User: The target is arsenate reductase from Flavobacteriales: MKNITILHNPKCTKSRCVLDWLSQNSYQIDIKEYMKIPLSAEELKTVLRQLILKPKDILRSKEKDYIDFVRGNYNNDEELIHFMIRFPKLIERPIVLWQGGGVLARPLENLVNELQQNK

The starting nanobody, numbered sequentially along its chain, is: QVQLVESGGGLVQAGGSLRLSCAASGFLSSFDAMAWYRQAPGKEREWVAAIRLSEGLTRYADSVKGRFTISRDNAKNTVYLQMNSLKPEDTAVYYCNVIRFEGVFTETDYWGQGTQVTVSA

Nothing here is measured; the structures and outcomes alike are computed predictions.

In the first round, is predicted binding worse or better with R52K and N97D in the nanobody?

Reply: Far worse. In the parent, R52 in CDR2 hydrogen-bonds to the backbone of target Q50 and G102 and forms a salt bridge with target E114, while N97 only grazes target R49. The variant cannot be placed reliably on the target, so its contacts are unknown, and neither substitution can be blamed alone.

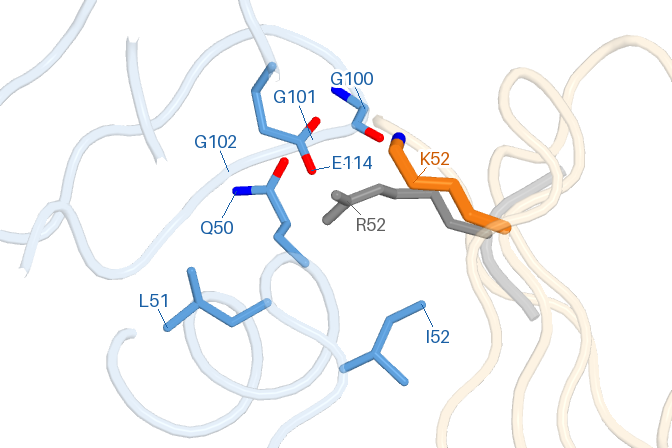
R52K overlaid on the parent's pose near target Q50, G102 and E114, with the old side chain gray, the new one orange and target residues blue. These views use one predicted model apiece and draw its polar contacts as dashes; the text follows the consensus of the predictions, so the two can differ.

User: What verdict do the predictions give D32G with T106K?

Reply: Neutral; predicted binding is about flat, and the parent stays. Binder position 32 gives up its contact with target G100, which seems dispensable, and position 106 only brushes target T46 with either side chain.

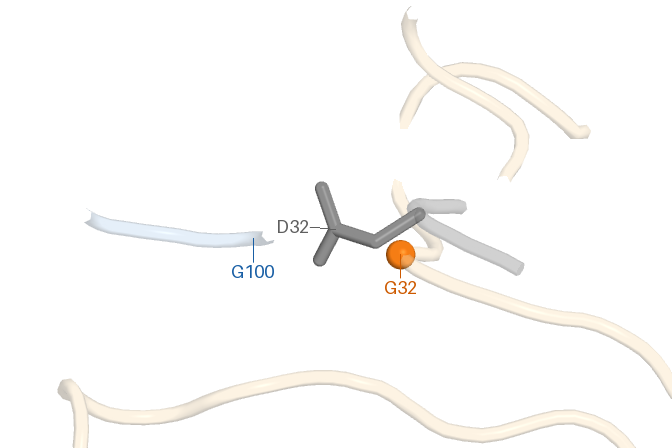
D32G beside target G100.

User: Tag the F31N plus E107G variant as better, worse or a tie.

Reply: Better, by a large predicted margin, and it becomes the parent. N31 in CDR1 rests against target Q99, where F31 had no stable contact. G107 in CDR3 gives up a salt bridge to target R49, but binder G103 and F105 gain backbone hydrogen bonds to target Q50 and T46, respectively. Glycine may let the loop settle closer, though the two substitutions cannot be separated here.

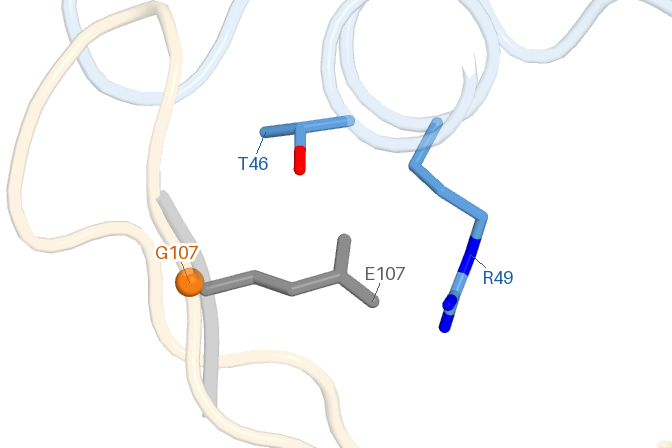
E107G near target T46 and R49.

User: Suppose F101L is present. Is the nanobody expected to be a poorer binder?

Reply: Yes, a far poorer one in the prediction. F101 in CDR3 lies across target T46, R49, Q50 and G100, whereas leucine packs against Q50 alone. Backbone hydrogen bonds from binder G103, V104 and F105 also disappear, suggesting that the ring helps position the loop.

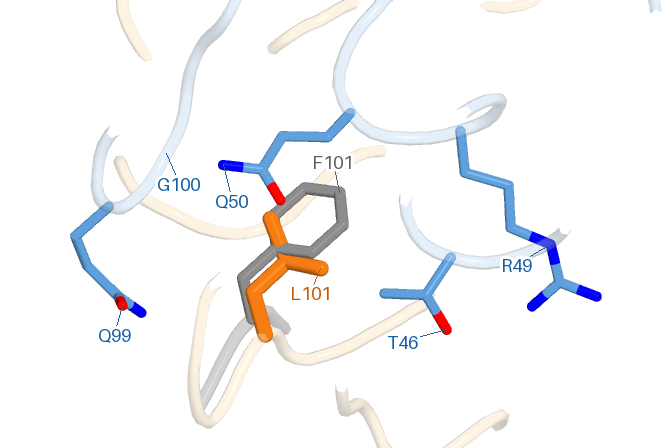
F101L among target T46, R49, Q50 and G100.

User: If we make I99L and E102I, do we lose predicted affinity?

Reply: Yes, predicted affinity falls sharply. Binder position 99 still leans on target R49, and position 102 still skims target Q99, so the contacts do not explain the drop.

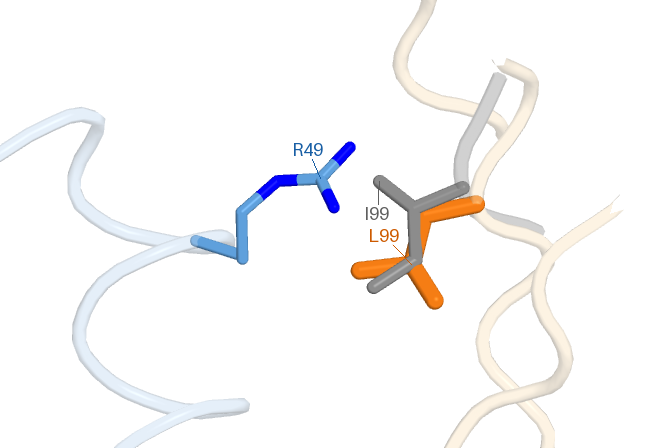
I99L beside target R49.

User: True or false: with D109E, the nanobody is predicted to bind less well than the parent.

Reply: False; it is expected to bind about as well, and D109 stays. Either acid forms the salt bridge with target R49, so the extra side-chain length appears to matter little.

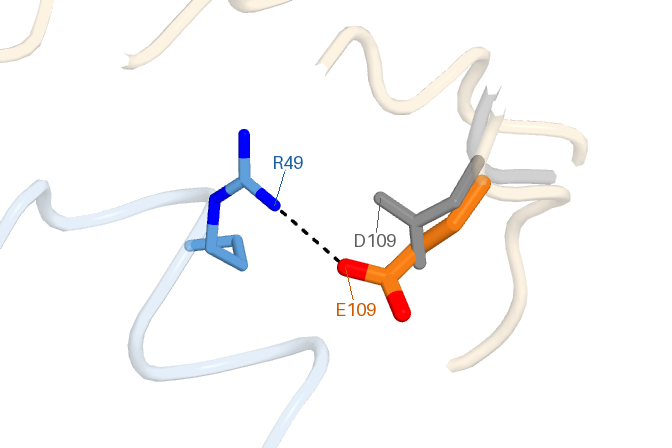
D109E beside target R49.

User: Is modelled binding worse or better with E55S?

Reply: Better, and this variant becomes the parent. E55 in CDR2 puts a negative charge close to target E114, while the small, neutral serine just brushes target N118. Relief of charge repulsion is the likely reason.

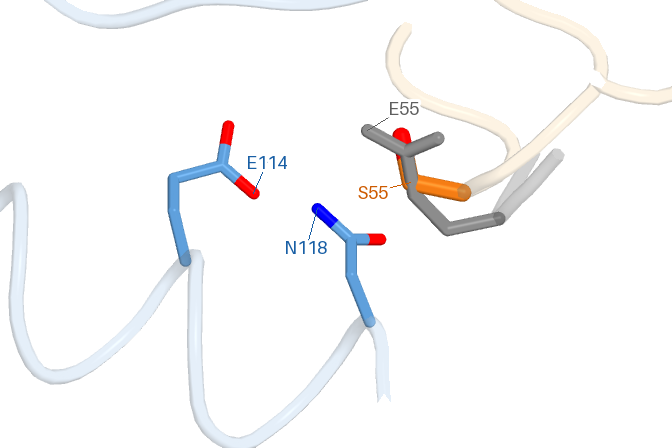
E55S near target E114 and N118.

User: What is your verdict on R52Y?

Reply: Unfavourable; predicted binding goes down steeply. Tyrosine keeps the hydrogen bond to the backbone of target Q50 and adds packing nearby, but loses the bond to target G102 and the salt bridge to target E114. Extra packing apparently cannot replace those polar links.

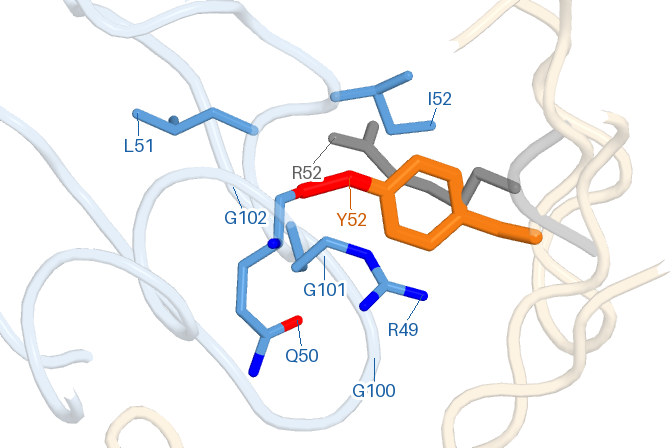
R52Y among target Q50, I52, G100 and G102.

User: How would you tag A33H: better, worse or tie?

Reply: Better in the prediction, so H33 is carried forward. Alanine at this CDR1 position makes no lasting contact. Histidine hydrogen-bonds to the backbone of target R49 and G100 and nestles against target Q50, I52 and G100. Its polar ring seems to fill unused space while satisfying exposed backbone groups.

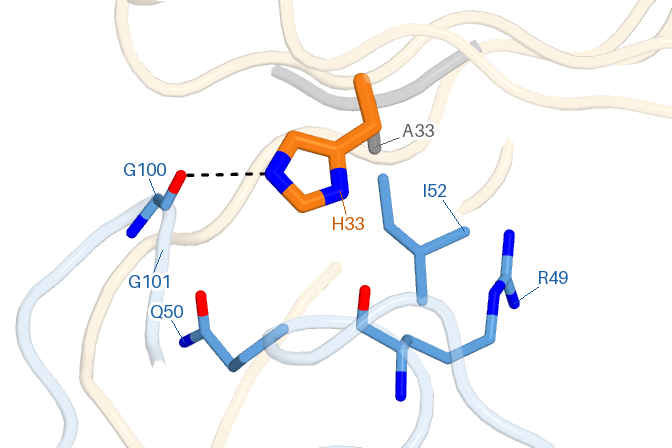
A33H among target R49, Q50, I52 and G100.

User: Suppose we introduce R52H. Does that make a poorer binder?

Reply: Yes, a much poorer one is predicted. Histidine touches target I52 and bonds to the backbone of target G100, but arginine's links to target Q50, G102 and E114 are gone. It is probably too short and too weakly charged to span them.

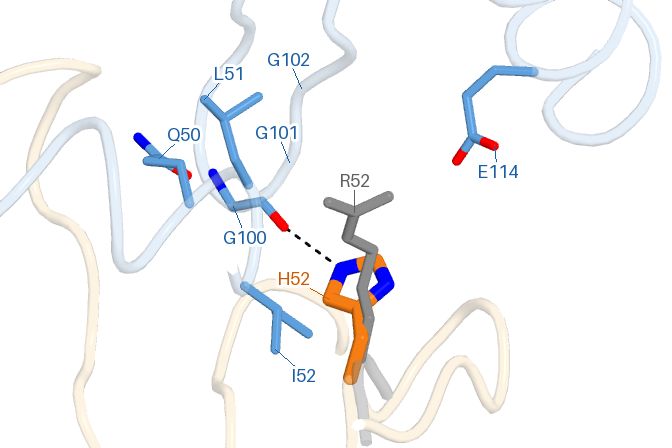
R52H near target Q50, I52, G100, G102 and E114.

User: Do we lose affinity with R52S and F101S together?

Reply: Yes, computed affinity falls a long way. Binder S52 hardly reaches the target, and S101 makes new hydrogen bonds to target Q50 and G100 but no longer covers target T46 and R49. Both positions have suffered from single substitutions, so both may contribute.

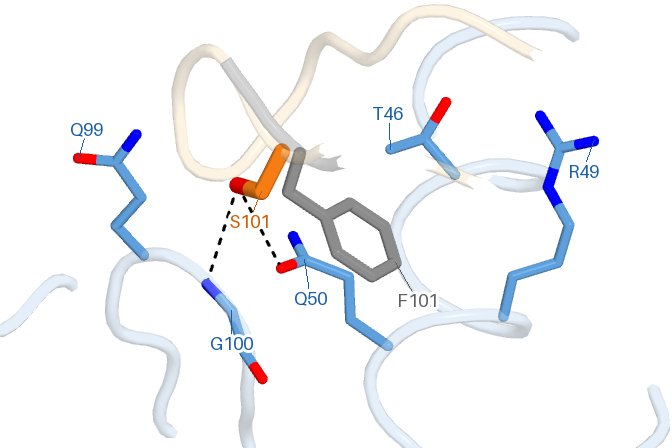
F101S among target T46, R49, Q50, Q99 and G100.

User: True or false: with N31I, the nanobody no longer matches the parent's predicted binding.

Reply: True, it is predicted to bind far less well. Isoleucine loses asparagine's contact with target Q99, and nearby binder H33 loses its hold on target Q50 and G100. N31 may therefore help seat CDR1 as a whole.

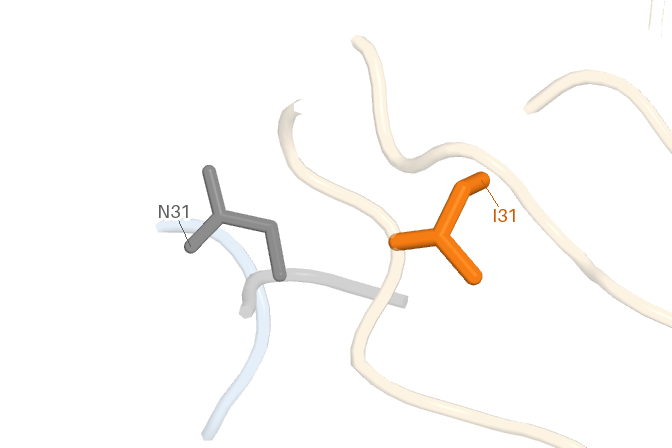
N31I with the parent overlaid on the variant's pose and no target residue close enough to draw.

User: Is predicted binding worse or better with E102I alone?

Reply: Neither; it is essentially unchanged, and E102 stays. Both residues hydrogen-bond to target Q99 through their backbone, which needs no particular side chain. This points to I99L as the cause of the earlier paired loss, although the parent has since changed.

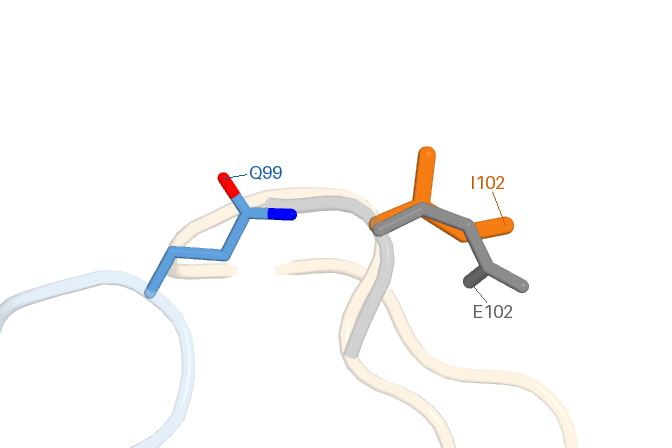
E102I beside target Q99.

User: What verdict goes to E102L with F105T?

Reply: Unfavourable; modelled binding goes down. F105 in CDR3 sits against target L7, L39, E43 and V47, a mostly hydrophobic patch, of which threonine reaches only E43. That is the likelier cause, though binder L102 also loses the backbone bond to target Q99.

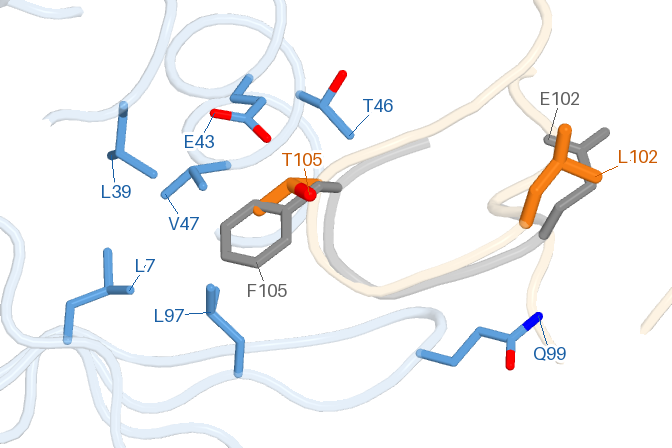
F105T and E102L with target L7, L39, E43, V47 and Q99.

User: Better, worse or tie for E102G?

Reply: A predicted tie, so the parent stands. Glycine drops the backbone bond to target Q99 with no evident cost, which strengthens the suspicion that F105T drives the previous result.

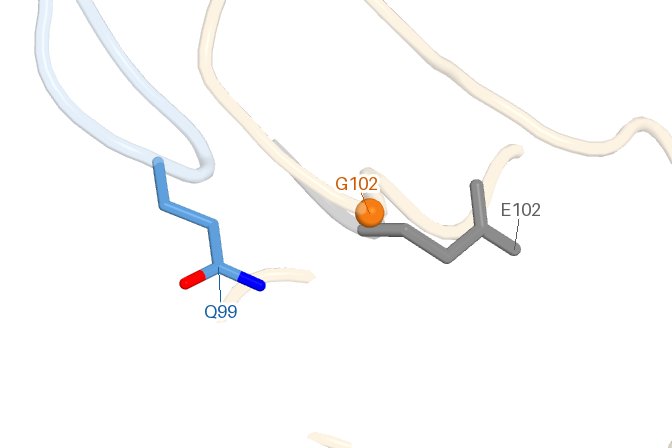
E102G beside target Q99.

User: Suppose N31F and H33A are both present. Is a poorer binder expected?

Reply: Yes, a far poorer one is expected. Restoring these two starting residues removes N31's contact with target Q99 and all of H33's bonds and packing. Neither replacement engages the target steadily, in keeping with the earlier CDR1 rounds.

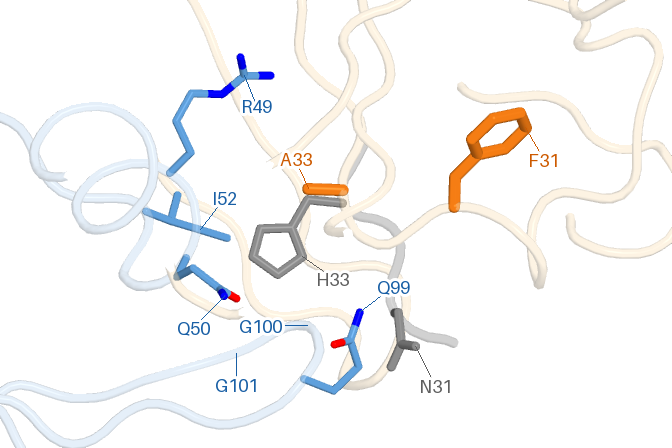
H33A and N31F near target R49, Q50, I52, Q99 and G100.

User: If we make H33L and R52N, does affinity drop?

Reply: Yes, predicted affinity drops heavily. Binder L33 retains contact with target I52, but its side chain cannot form hydrogen bonds. Binder N52 bonds only to the backbone of target G100 and has no charge to offer target E114. Either loss could matter.

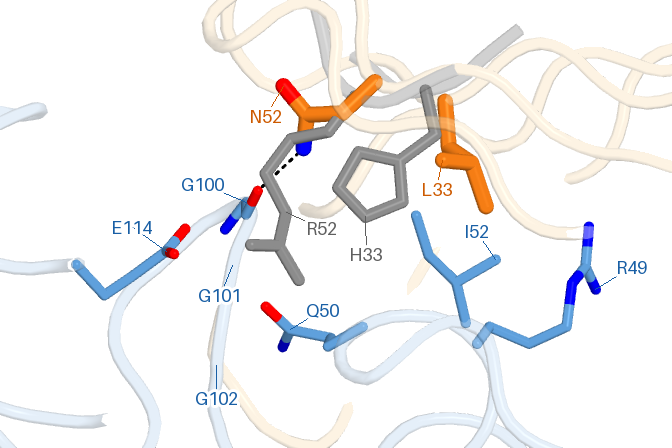
R52N and H33L near target R49, I52, G100 and E114.

User: True or false: G103P leaves predicted binding below the parent's.

Reply: True, it is expected to bind less well. Proline keeps the backbone bond to target Q50 and adds contact with target Q99, but its CDR3 neighbours E102 and V104 lose their backbone bonds. The rigid ring may distort a turn that glycine allows.

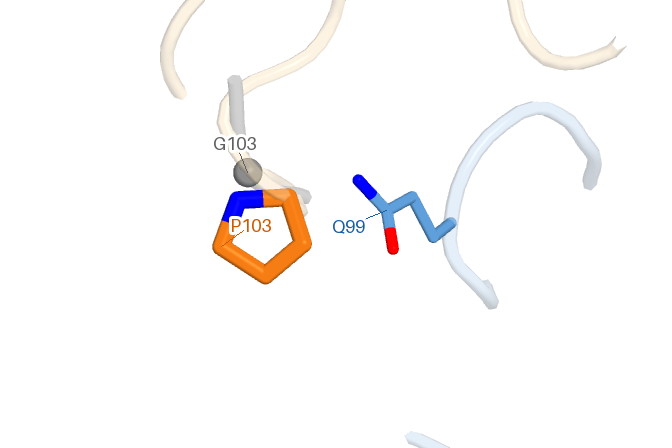
G103P beside target Q99.

User: Is computed binding worse or better with F101I?

Reply: Far worse. Isoleucine touches target Q50, Q99 and G100 but misses T46 and R49, and binder H33 and G103 each lose a hydrogen bond. As with leucine, hydrophobicity seems insufficient without the broad, flat ring.

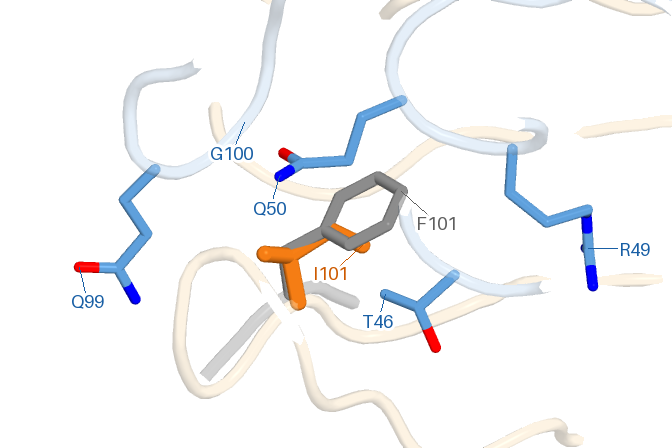
F101I among target T46, R49, Q50, Q99 and G100.

User: Which design comes out best overall?

Reply: The one carrying F31N, A33H, E55S and E107G, which has a confidently modelled interface and is predicted to bind far better than the start: QVQLVESGGGLVQAGGSLRLSCAASGFLSSNDHMAWYRQAPGKEREWVAAIRLSSGLTRYADSVKGRFTISRDNAKNTVYLQMNSLKPEDTAVYYCNVIRFEGVFTGTDYWGQGTQVTVSA

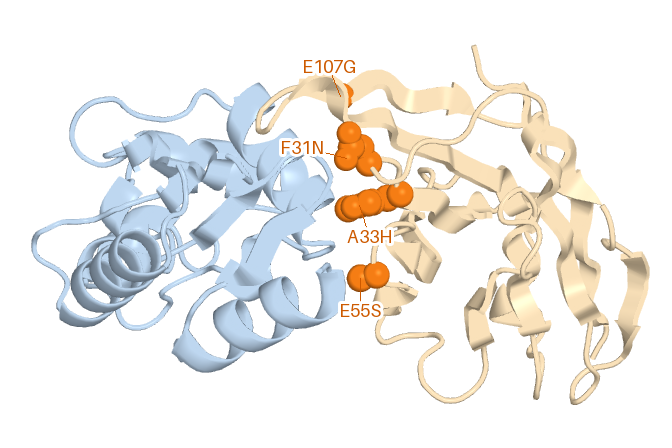
The final complex, with the target pale blue, the binder pale orange and the side chains that differ from the start as orange spheres.

User: What does this target want from a binder?

Reply: The predictions favour polar side chains that reach the target's exposed backbone: histidine at binder position 33 for target R49 and G100, and arginine at 52 for target Q50 and G102, with its charge paired to target E114. They also favour asparagine at 31 beside target Q99, and a neutral serine at 55.

In CDR3, they favour phenylalanine at 101 across target T46, R49 and Q50, and probably a large hydrophobic residue at 105 against target L7, L39 and V47. Glycine suits 103 and possibly 107, and isoleucine is the safer choice at 99. Position 102 tolerates quite different side chains, and 109 accepts either acid.

They argue against replacing binder R52 or F101, putting hydrophobic residues at 31, stiffening 103 with proline, or placing a negative charge next to target E114.